This target surface asks a binder to deal with two kinds of chemistry at once. One part is strongly charged: acidic Asp95, Asp99, Asp108 and Glu111 lie near basic Arg110 and Arg113, so a charged side chain can find a partner and a rival close together. The other part, around Ala102, Gly106 and Phe107, is less polar and offers surfaces for close packing and backbone groups for hydrogen bonds.

The target is a pyridoxamine 5'-phosphate oxidase N-terminal domain-containing protein from Actinomycetes, and the sequence shown may be one domain of it. The binder is a nanobody, numbered here sequentially from its first residue. The structures and the binding outcomes below are all computed estimates, and only experiments could confirm them.

Target sequence: MTAAPRPRGQRVQDARRRLDEDVDAWVATADRAGTPHLVPLSFLWDGETLLISTAAGNPTARNLRAGGRVRLTIGPTRDVVLIEGSAVVADRITDEVADAFATKTGFDPREQRDYPYFRIRPALIQAWREVNEIAGRDLMVGGEWLT

Starting nanobody: QVQLQESGGGLVQAGGSLTLSCAVSGLTFSKTPFGWFRQAPGKEREFVAAINRSGRVTYYTDSVKGRFTISRDNAKNTVFLQMNSLKPEDTAVYYCAARDSYSYGPAFYESAYDYWGQGTQVTVSS

Co-folded model of the target and the binder:
């Protein structure tokens, strides 16, 4: 009657599909005092990292330069993909990668005034739909996909 | 003063082709992304195609993919829309639009564009 929780392998496939196909994520950062900041940003997933871009003067950019810690969510709140990771400024983006970012997102940071790129490397990825999926929600721990 | 002037519209039979041109002045053309939009009678203006400043990244609405090609010629300060395999549903006024470096948003949103031409009529007969 009620469907069982998705096995981890299915959740990994579903999460990877969201990373490939979804354009935007909610991106959470904080300053050194712990004041949170939460905004939607477009992203490109390359199979290992997420690439984002925002104006250099925005709180997200300042927070990431200061600390580099980040949390993201992708998809609706009843089909959760939650990512924790660290970000670095991506100084040397090739035209091929920047073109891929623009193609996926509709947004080309090279055409904007002072929009740096940041590369986010996930350390923890969790996914669940209903409360019966809270158990087993870890898909990646310590930067490694669970088998 | 920024000016966008569309040309090349007209009456064409279904299955035919047209090339629209948009002559641009008052902007640094080589650094400017552009789009084409259209408005059919009784409908809201809709996105058709867009091109980034390098010309390497293009976007198309689904109904025109494979039939329409946006391009740019920096030497002529002109944006083109090659329209092939035209259908009666393509009948509309076509507008060229330009975005400056202060505008934000995806290329397929009308609000991402700051400058607009006057439009050129395309009519596709059965």
């Amino acid at each position: 009657m009620t469907a069982a929780p998705r096995p981890r392998g299915q959740r990994v496939q579903d999460a990877r599909r969201r990373l490939d196909e979804d354009v935007d994520a909610w991106v959470a950062t904080a300053d050194r005092a712990g004041t949170p900041h939460l905004v939607p940003l477009s992203f490109l997933w390359d199979g290992e990292t997420l690439l984002i871009s925002t104006a250099a003067g925005n709180p997200t950019a300042r927070n990431l330069r200061a600390g580099g810690r980040v949390r993201l969510t992708i998809g609706p709140t009843r089909d959760v993909v939650l990512i924790e990771g660290s970000a670095v400024v991506a100084d040397r983006i090739t035209d091929e990668v920047a073109d891929a970012f623009a193609t996926k997102t509709g947004f080309d940071p090279r055409e904007q005034r002072d929009y740096p790129y940041f590369r986010i490397r996930p350390a923890l990825i969790q996914a669940w739909r209903e409360v019966n999926e809270i158990a087993g929600r870890d898909l990646m721990v310590g930067g490694e996909w669970l088998t | 003063q920024v000016q966008l002037q569309e040309s090349g519209g007209g009456l064409v039979q279904a299955g035919g082709s047209l090339t629209l041109s948009c002559a641009v002045s008052g902007l640094t053309f080589s650094k400017t992304p552009f789009g084409w939009f259209r408005q059919a009678p009784g409908k809201e203006r809709e996105f058709v195609a867009a091109i980034n400043r390098s010309g390497r990244v293009t976007y198309y609405t689904d109904s025109v993919k494979g039939r329409f090609t946006i391009s740019r010629d920096n030497a002529k300060n002109t944006v083109f829309l090659q329209m092939n395999s035209l259908k009666p549903e393509d009948t509309a006024v076509y507008y060229c639009a330009a975005r400056d470096s202060y505008s934000y948003g995806p290329a397929f949103y009308e609000s991402a564009y700051d400058y607009w031409g006057q439009g050129t009529q395309v009519t596709v007969s059965s």

In the starting model, CDR2 covered the acidic helix and the nearby loop. The binder's Arg56 paired with the target's Asp95 and Asp99, Asn52 hydrogen-bonded to Asp108, and Tyr59 lay against Ala102 and Gly106. Arg53 reached Arg110 and Glu111. CDR1 added Pro33 against Glu111, while CDR3 ran past Gly106, Phe107 and Arg113. Each round below was compared with the parent sequence, the best design at that point.

Round 1 combined three CDR3 mutations, Tyr102Asn, Ala107Pro and Phe108Tyr, and predicted binding was far weaker. Tyr102 had hydrogen-bonded to and stacked against the target's Arg113, and the backbone of Ala107 had bonded to that of Gly106. The model could not place the new side chains reliably. Proline has no backbone N–H to donate, which may have hurt at 107, but the three effects cannot be separated. The parent sequence stayed.

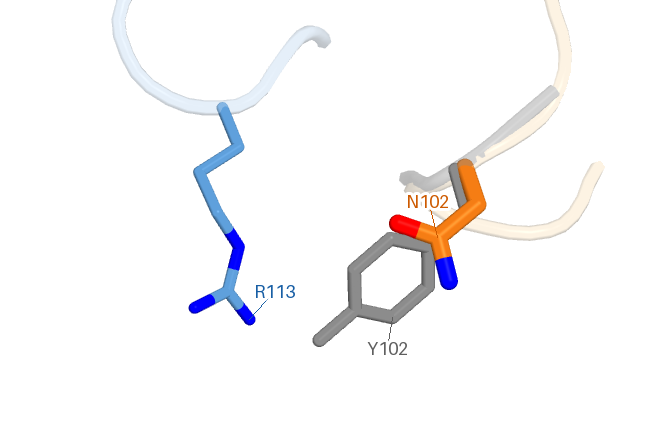
Tyr102Asn laid onto the earlier pose, with the old side chain in gray, the new one in orange and the target's Arg113 in blue. The close-ups each come from a single predicted structure, whose polar contacts are dashed; the discussion ignores those that don't recur across predictions.

Round 2 tested Asn52Asp in CDR2, and the variant ranked far lower. Asn52 had made a hydrogen bond to the target's Asp108. Aspartate is similar in size but negatively charged, so repulsion from Asp108 is a likely reason, although the variant's own contacts could not be modelled dependably. Asn52 was kept.

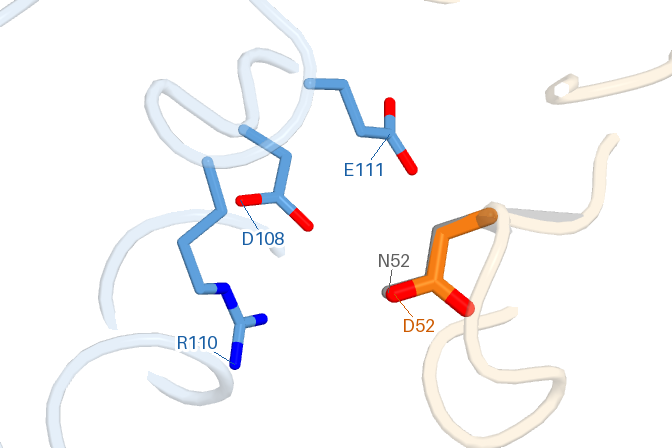
Asn52Asp laid onto the earlier pose, near the target's Asp108, Arg110 and Glu111.

Round 3 tried Tyr59Arg, also in CDR2, and the change was predicted to impair binding severely. Tyr59 had rested on Ala102 and Gly106 while its side chain hydrogen-bonded to the backbone of Ala102. Arginine has no aromatic ring to cover that patch and brings a charge instead, which probably suited it poorly. Its modelled position was uncertain, and the parent sequence was unchanged.

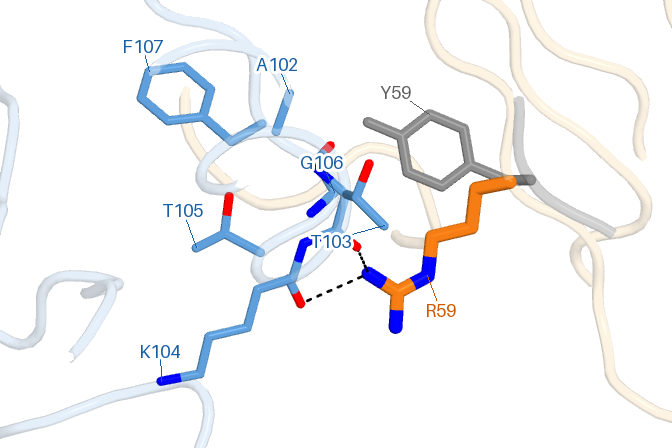
Tyr59Arg beside the target's Ala102, Thr103, Lys104, Thr105, Gly106 and Phe107.

Round 4 moved to CDR1 with Pro33Leu, and by the model the design became far less likely to bind. Pro33 had sat against the target's Glu111. Leucine is also nonpolar, but it lacks proline's rigid ring, and that may have mattered. With no trustworthy placement for the leucine, the cause stays open. Pro33 remained.

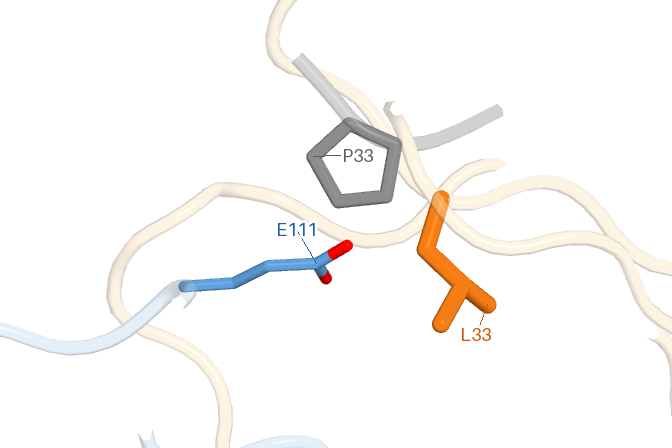
Pro33Leu next to the target's Glu111.

Round 5 tested Phe108Ser in CDR3, and predicted binding was weaker. Phe108 had made only a marginal contact with the target's Gly106, and serine made no lasting contact at all. The binder's Arg53 also lost its packing against Arg110. Serine is small and polar, so it probably left this nonpolar edge uncovered. The parent sequence kept its phenylalanine.

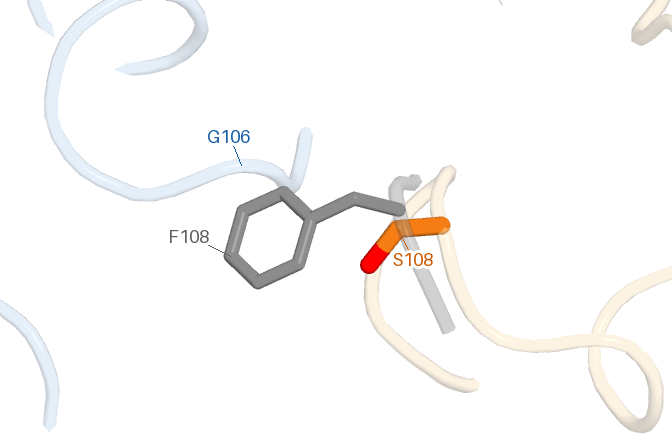
Phe108Ser near the target's Gly106.

Round 6 returned to position 59 with Tyr59Phe, which removes only the hydroxyl group, and the variant ranked lower. The ring still covered the target's Ala102 and Gly106 and even gained contact with Thr103. What disappeared was the side chain's hydrogen bond to the backbone of Ala102, the likeliest reason for the drop. Tyr59 stayed.

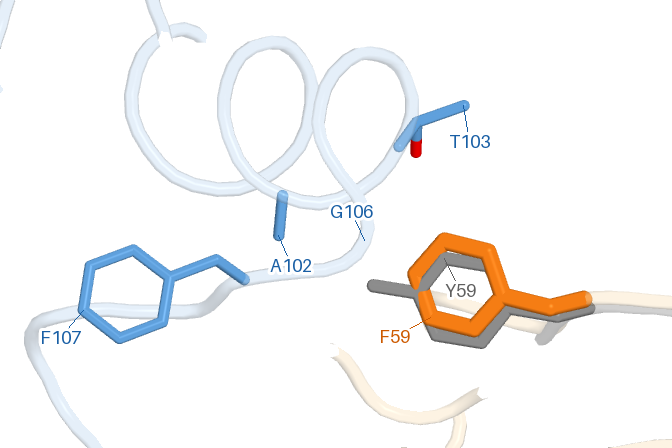
Tyr59Phe over the target's Ala102, Thr103, Gly106 and Phe107.

Round 7 joined Asn52Gly and Val57Thr in CDR2 with Tyr104His in CDR3, and the set was predicted to diminish binding greatly. Asn52 had bonded to the target's Asp108, Val57 had touched Asp99 and Ala102, and Tyr104 had lain against Phe107 and Tyr115. Glycine has no side chain with which to replace the asparagine's bond, which may be part of the answer. None of the three replacements was placed with confidence, so the blame cannot be divided. All three were dropped.

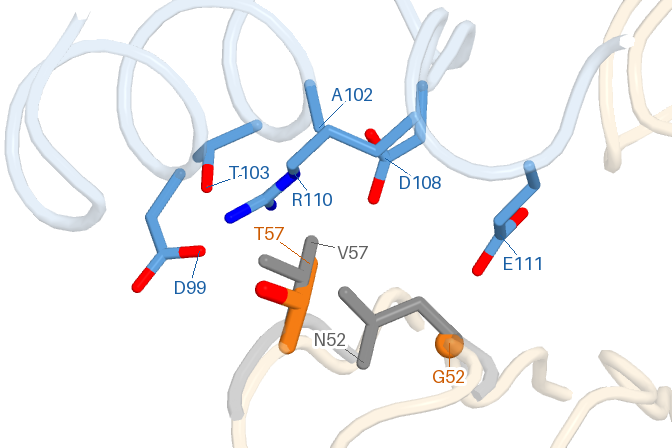
Asn52Gly and Val57Thr laid onto the earlier pose, among the target's Asp99, Ala102, Thr103, Asp108, Arg110 and Glu111.

Round 8 changed three CDR2 residues together, Arg56Lys, Val57Phe and Tyr59His, and predicted binding was far weaker. The originals had supplied the salt bridges to the target's Asp95 and Asp99 and the cover over Ala102 and Gly106. Histidine's ring is smaller than tyrosine's and may have covered less, but the model was unsure of all three new side chains. The parent sequence carried on unaltered.

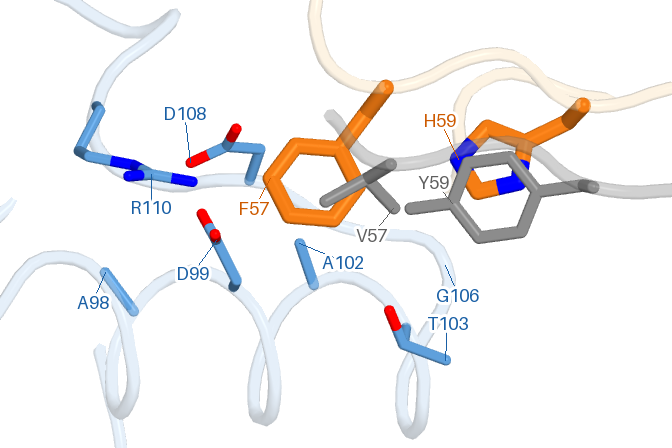
Val57Phe and Tyr59His around the target's Ala98, Asp99, Ala102, Thr103, Gly106, Asp108 and Arg110.

Round 9 put Ser101Thr, Pro106Ile and Ala107Trp into CDR3, and the design ranked far lower. Trp107 kept the backbone bond to the target's Gly106, and it added contact with Asp108 and a hydrogen bond to Glu111. Elsewhere, though, Arg53 lost its packing on Arg110, Tyr102 its bond to Arg113, and the backbone of Ser103 its bond to Gln112. Bulky tryptophan may have displaced these neighbours, though the mutations were not tested apart. None was kept.

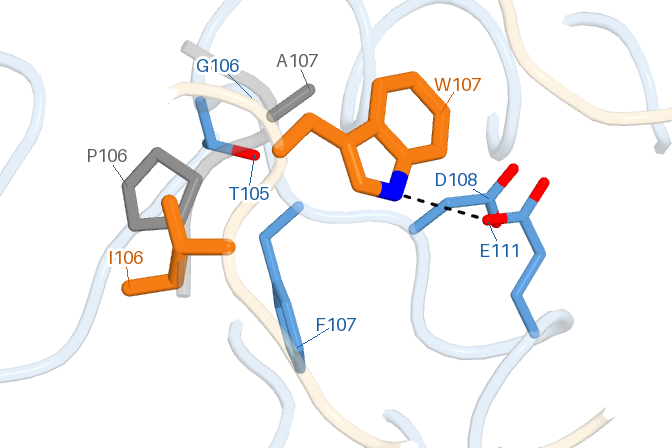
Pro106Ile and Ala107Trp near the target's Thr105, Gly106, Phe107, Asp108 and Glu111.

Round 10 tested Pro33Val, and by the model the variant was far less likely to bind. Valine still rested on the target's Glu111, so that contact does not explain the fall. The losses were at a distance: Asn52 to Asp108, Arg53 to Arg110 and Tyr102 to Arg113. Like leucine, valine lacks proline's rigid ring, which could have let the loop shift. Pro33 was retained.

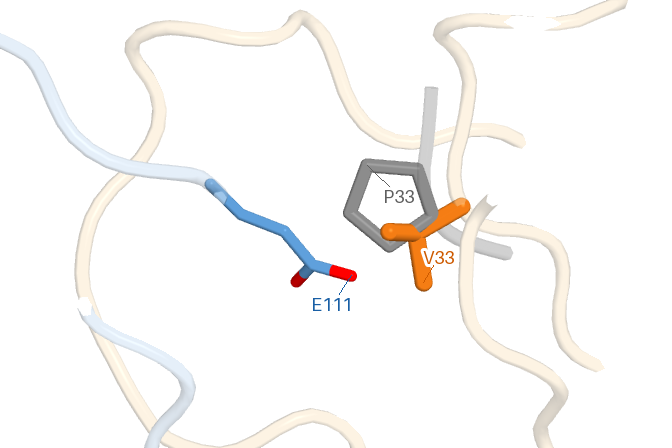
Pro33Val against the target's Glu111.

Round 11 tried Tyr102Asp in CDR3, and it was predicted to improve binding. Tyrosine had bonded to and stacked on the target's Arg113, whereas aspartate formed a salt bridge with it. Opposite charges give a plausible reason for the gain. Asp102 entered the parent sequence.

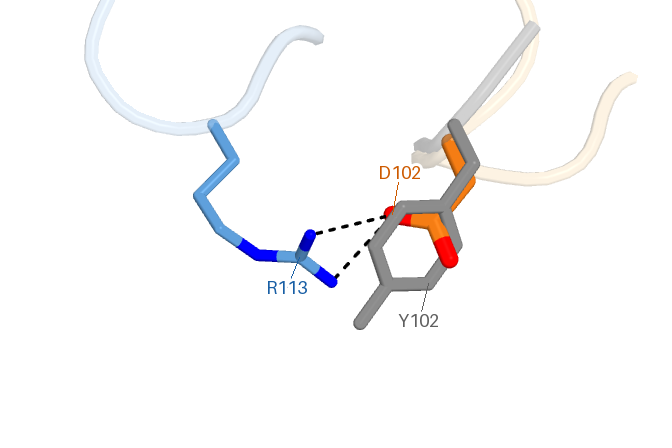
Tyr102Asp facing the target's Arg113.

Round 12 combined Arg56Glu in CDR2 with Tyr104Phe and Gly105Tyr in CDR3, and predicted binding fell a long way. Arg56 had paired with the target's Asp95 and Asp99, so glutamate would put negative charge beside negative charge, a probable contributor. Tyr104 had packed against Phe107, and Gly105 had only grazed Gly106. No replacement had a reliable pose, and the separate effects are unknown. The parent sequence, with Asp102, was kept.

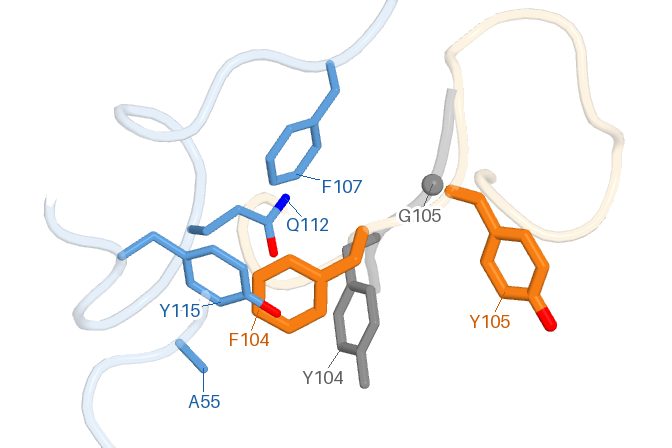
Tyr104Phe and Gly105Tyr laid onto the earlier pose, near the target's Ala55, Phe107, Gln112 and Tyr115.

Round 13 tested Tyr104Arg, Pro106Asn and Ala107Asp together in CDR3, and the trio was predicted to impair binding badly. Before the change, Tyr104 covered the target's Phe107, Pro106 lightly met Thr105 and Gly106, and Ala107 made its backbone bond to Gly106. Losing the aromatic ring at 104 may have hurt, but the new contacts were unresolved and the mutations came as a set. All were discarded.

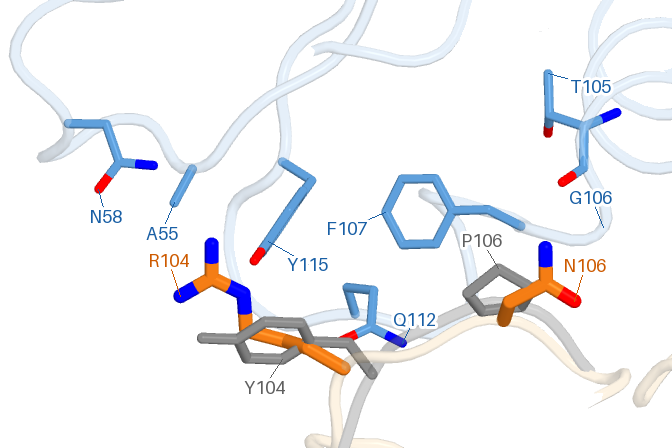
Tyr104Arg and Pro106Asn laid onto the earlier pose, near the target's Ala55, Asn58, Thr105, Gly106, Phe107, Gln112 and Tyr115.

Round 14 tested Arg56Lys by itself, and the variant ranked far lower. Arginine had held salt bridges with both Asp95 and Asp99 of the target, despite the like charge of Arg110 nearby. Lysine kept the positive charge but made only a slight contact with Asp99. Its smaller charged group has fewer ways to bond, which may be why it could not stand in. Arg56 stayed.

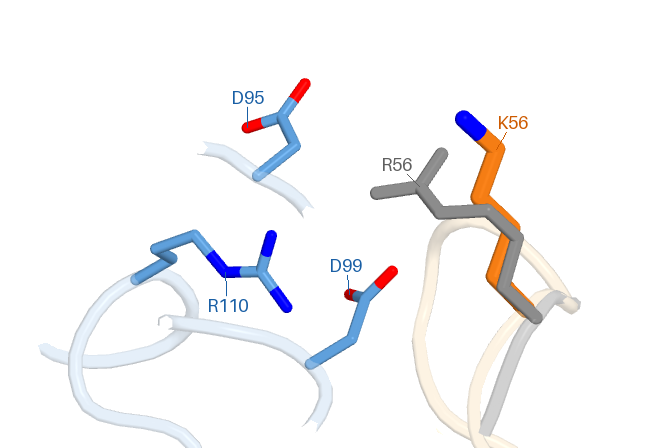
Arg56Lys beside the target's Asp95, Asp99 and Arg110.

Round 15 paired Asn52Tyr in CDR2 with Asp102Tyr and Ser103Ile in CDR3, and predicted binding was far weaker. The parent residues had bonded to the target's Asp108, Arg113 and Gln112 respectively, with Ser103 using its backbone. Tyrosine is much larger than asparagine and may not have fitted at 52. The model gave no firm position for any of the new residues, so no single one can be blamed. The parent sequence did not change.

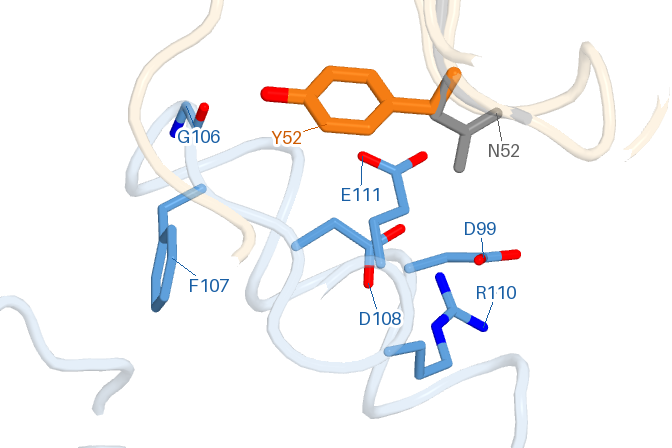
Asn52Tyr laid onto the earlier pose, among the target's Asp99, Gly106, Phe107, Asp108, Arg110 and Glu111.

Round 16 tested Phe108Trp in CDR3, and it was predicted to boost binding. Phenylalanine had packed on the target's Gly106, and tryptophan covered both Gly106 and Thr105. The larger aromatic surface is a reasonable explanation. Trp108 joined Asp102 in the parent sequence.

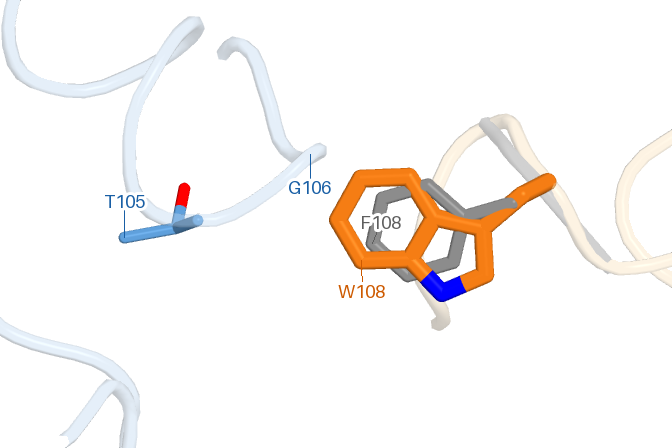
Phe108Trp over the target's Thr105 and Gly106.

Round 17 tested Asp102Tyr, restoring the original residue beside Trp108, and the design became less likely to bind, by the model. Tyrosine regained its hydrogen bond and stacking with the target's Arg113, but the aspartate's bond to that residue's backbone was gone. Val57 also lost contact with Thr103, and Arg99 its salt bridge with Glu111. Trading a negative charge for a neutral ring beside Arg113 probably cost something. Asp102 was kept.

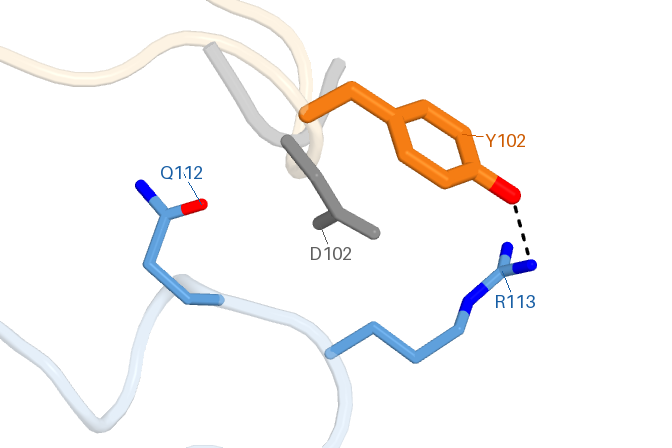
Asp102Tyr near the target's Gln112 and Arg113.

Round 18 brought three CDR3 mutations, Arg99Trp, Ser103Lys and Pro106Arg, and predicted binding was stronger. Trp99 gave up the salt bridge with the target's Glu111 but packed on Phe107. Lys103 kept the backbone bond to Gln112. Arg106 replaced proline's contact with Gly106 by a salt bridge to Asp24 and a hydrogen bond to Ser42. Tyr104 gained bonds to Ser42 and, through its backbone, to Tyr115, while Asp102 packed on Arg113. The new charge pairing at 106 may have helped, but the three contributions were never separated. All three were carried forward.

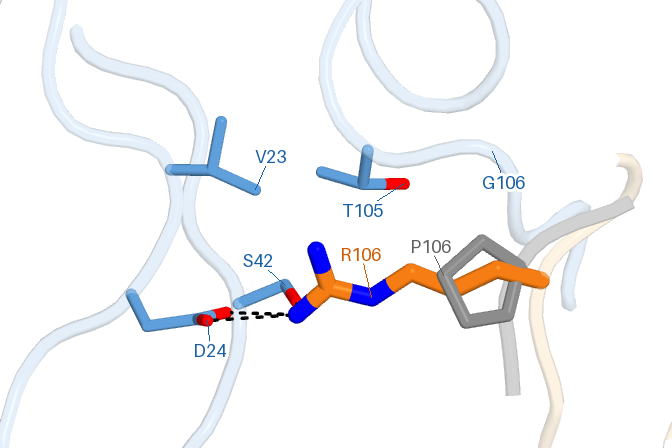
Pro106Arg near the target's Val23, Asp24, Ser42, Thr105 and Gly106.

That made the overall best design the one carrying Arg99Trp, Tyr102Asp, Ser103Lys, Pro106Arg and Phe108Trp. It ranked far higher than the starting nanobody, and its interface was modelled with confidence.

Final nanobody: QVQLQESGGGLVQAGGSLTLSCAVSGLTFSKTPFGWFRQAPGKEREFVAAINRSGRVTYYTDSVKGRFTISRDNAKNTVFLQMNSLKPEDTAVYYCAAWDSDKYGRAWYESAYDYWGQGTQVTVSS

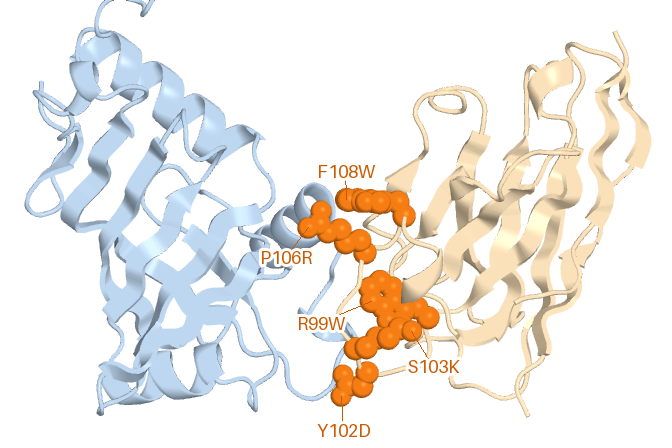
The whole final complex, with the target in pale blue, the binder in pale orange and the side chains that differ from the start as orange spheres.

For this target, the predictions favor keeping most of the CDR2 contacts and tuning CDR3. Position 56 needs arginine for Asp95 and Asp99, since even lysine fell far short. Position 59 needs tyrosine, for both its ring and its hydroxyl group. Position 52 favors asparagine near Asp108; aspartate failed there alone, while glycine and tyrosine failed only in company. Position 33 favors proline over leucine or valine, though its contact with Glu111 does not fully say why.

In CDR3, position 102 favors a negative charge facing Arg113, and position 108 a broad aromatic, with tryptophan ahead of phenylalanine and serine behind. Tryptophan at 99, lysine at 103 and arginine at 106 are supported as a set, with Phe107, Asp24 and Ser42 as the new partners. At 104, tyrosine makes useful contacts, but its replacements were tried only in combinations. The same holds for Val57 and for Ala107, whose backbone bond to Gly106 seems worth protecting.

The predictions advise against adding negative charge near Asp108, giving up the arginine that faces Asp95 and Asp99, or putting a small polar residue at 108. They also caution that a new contact is no guarantee of a gain: tryptophan at 107 made several, yet its combination ranked far lower as neighbouring contacts were lost.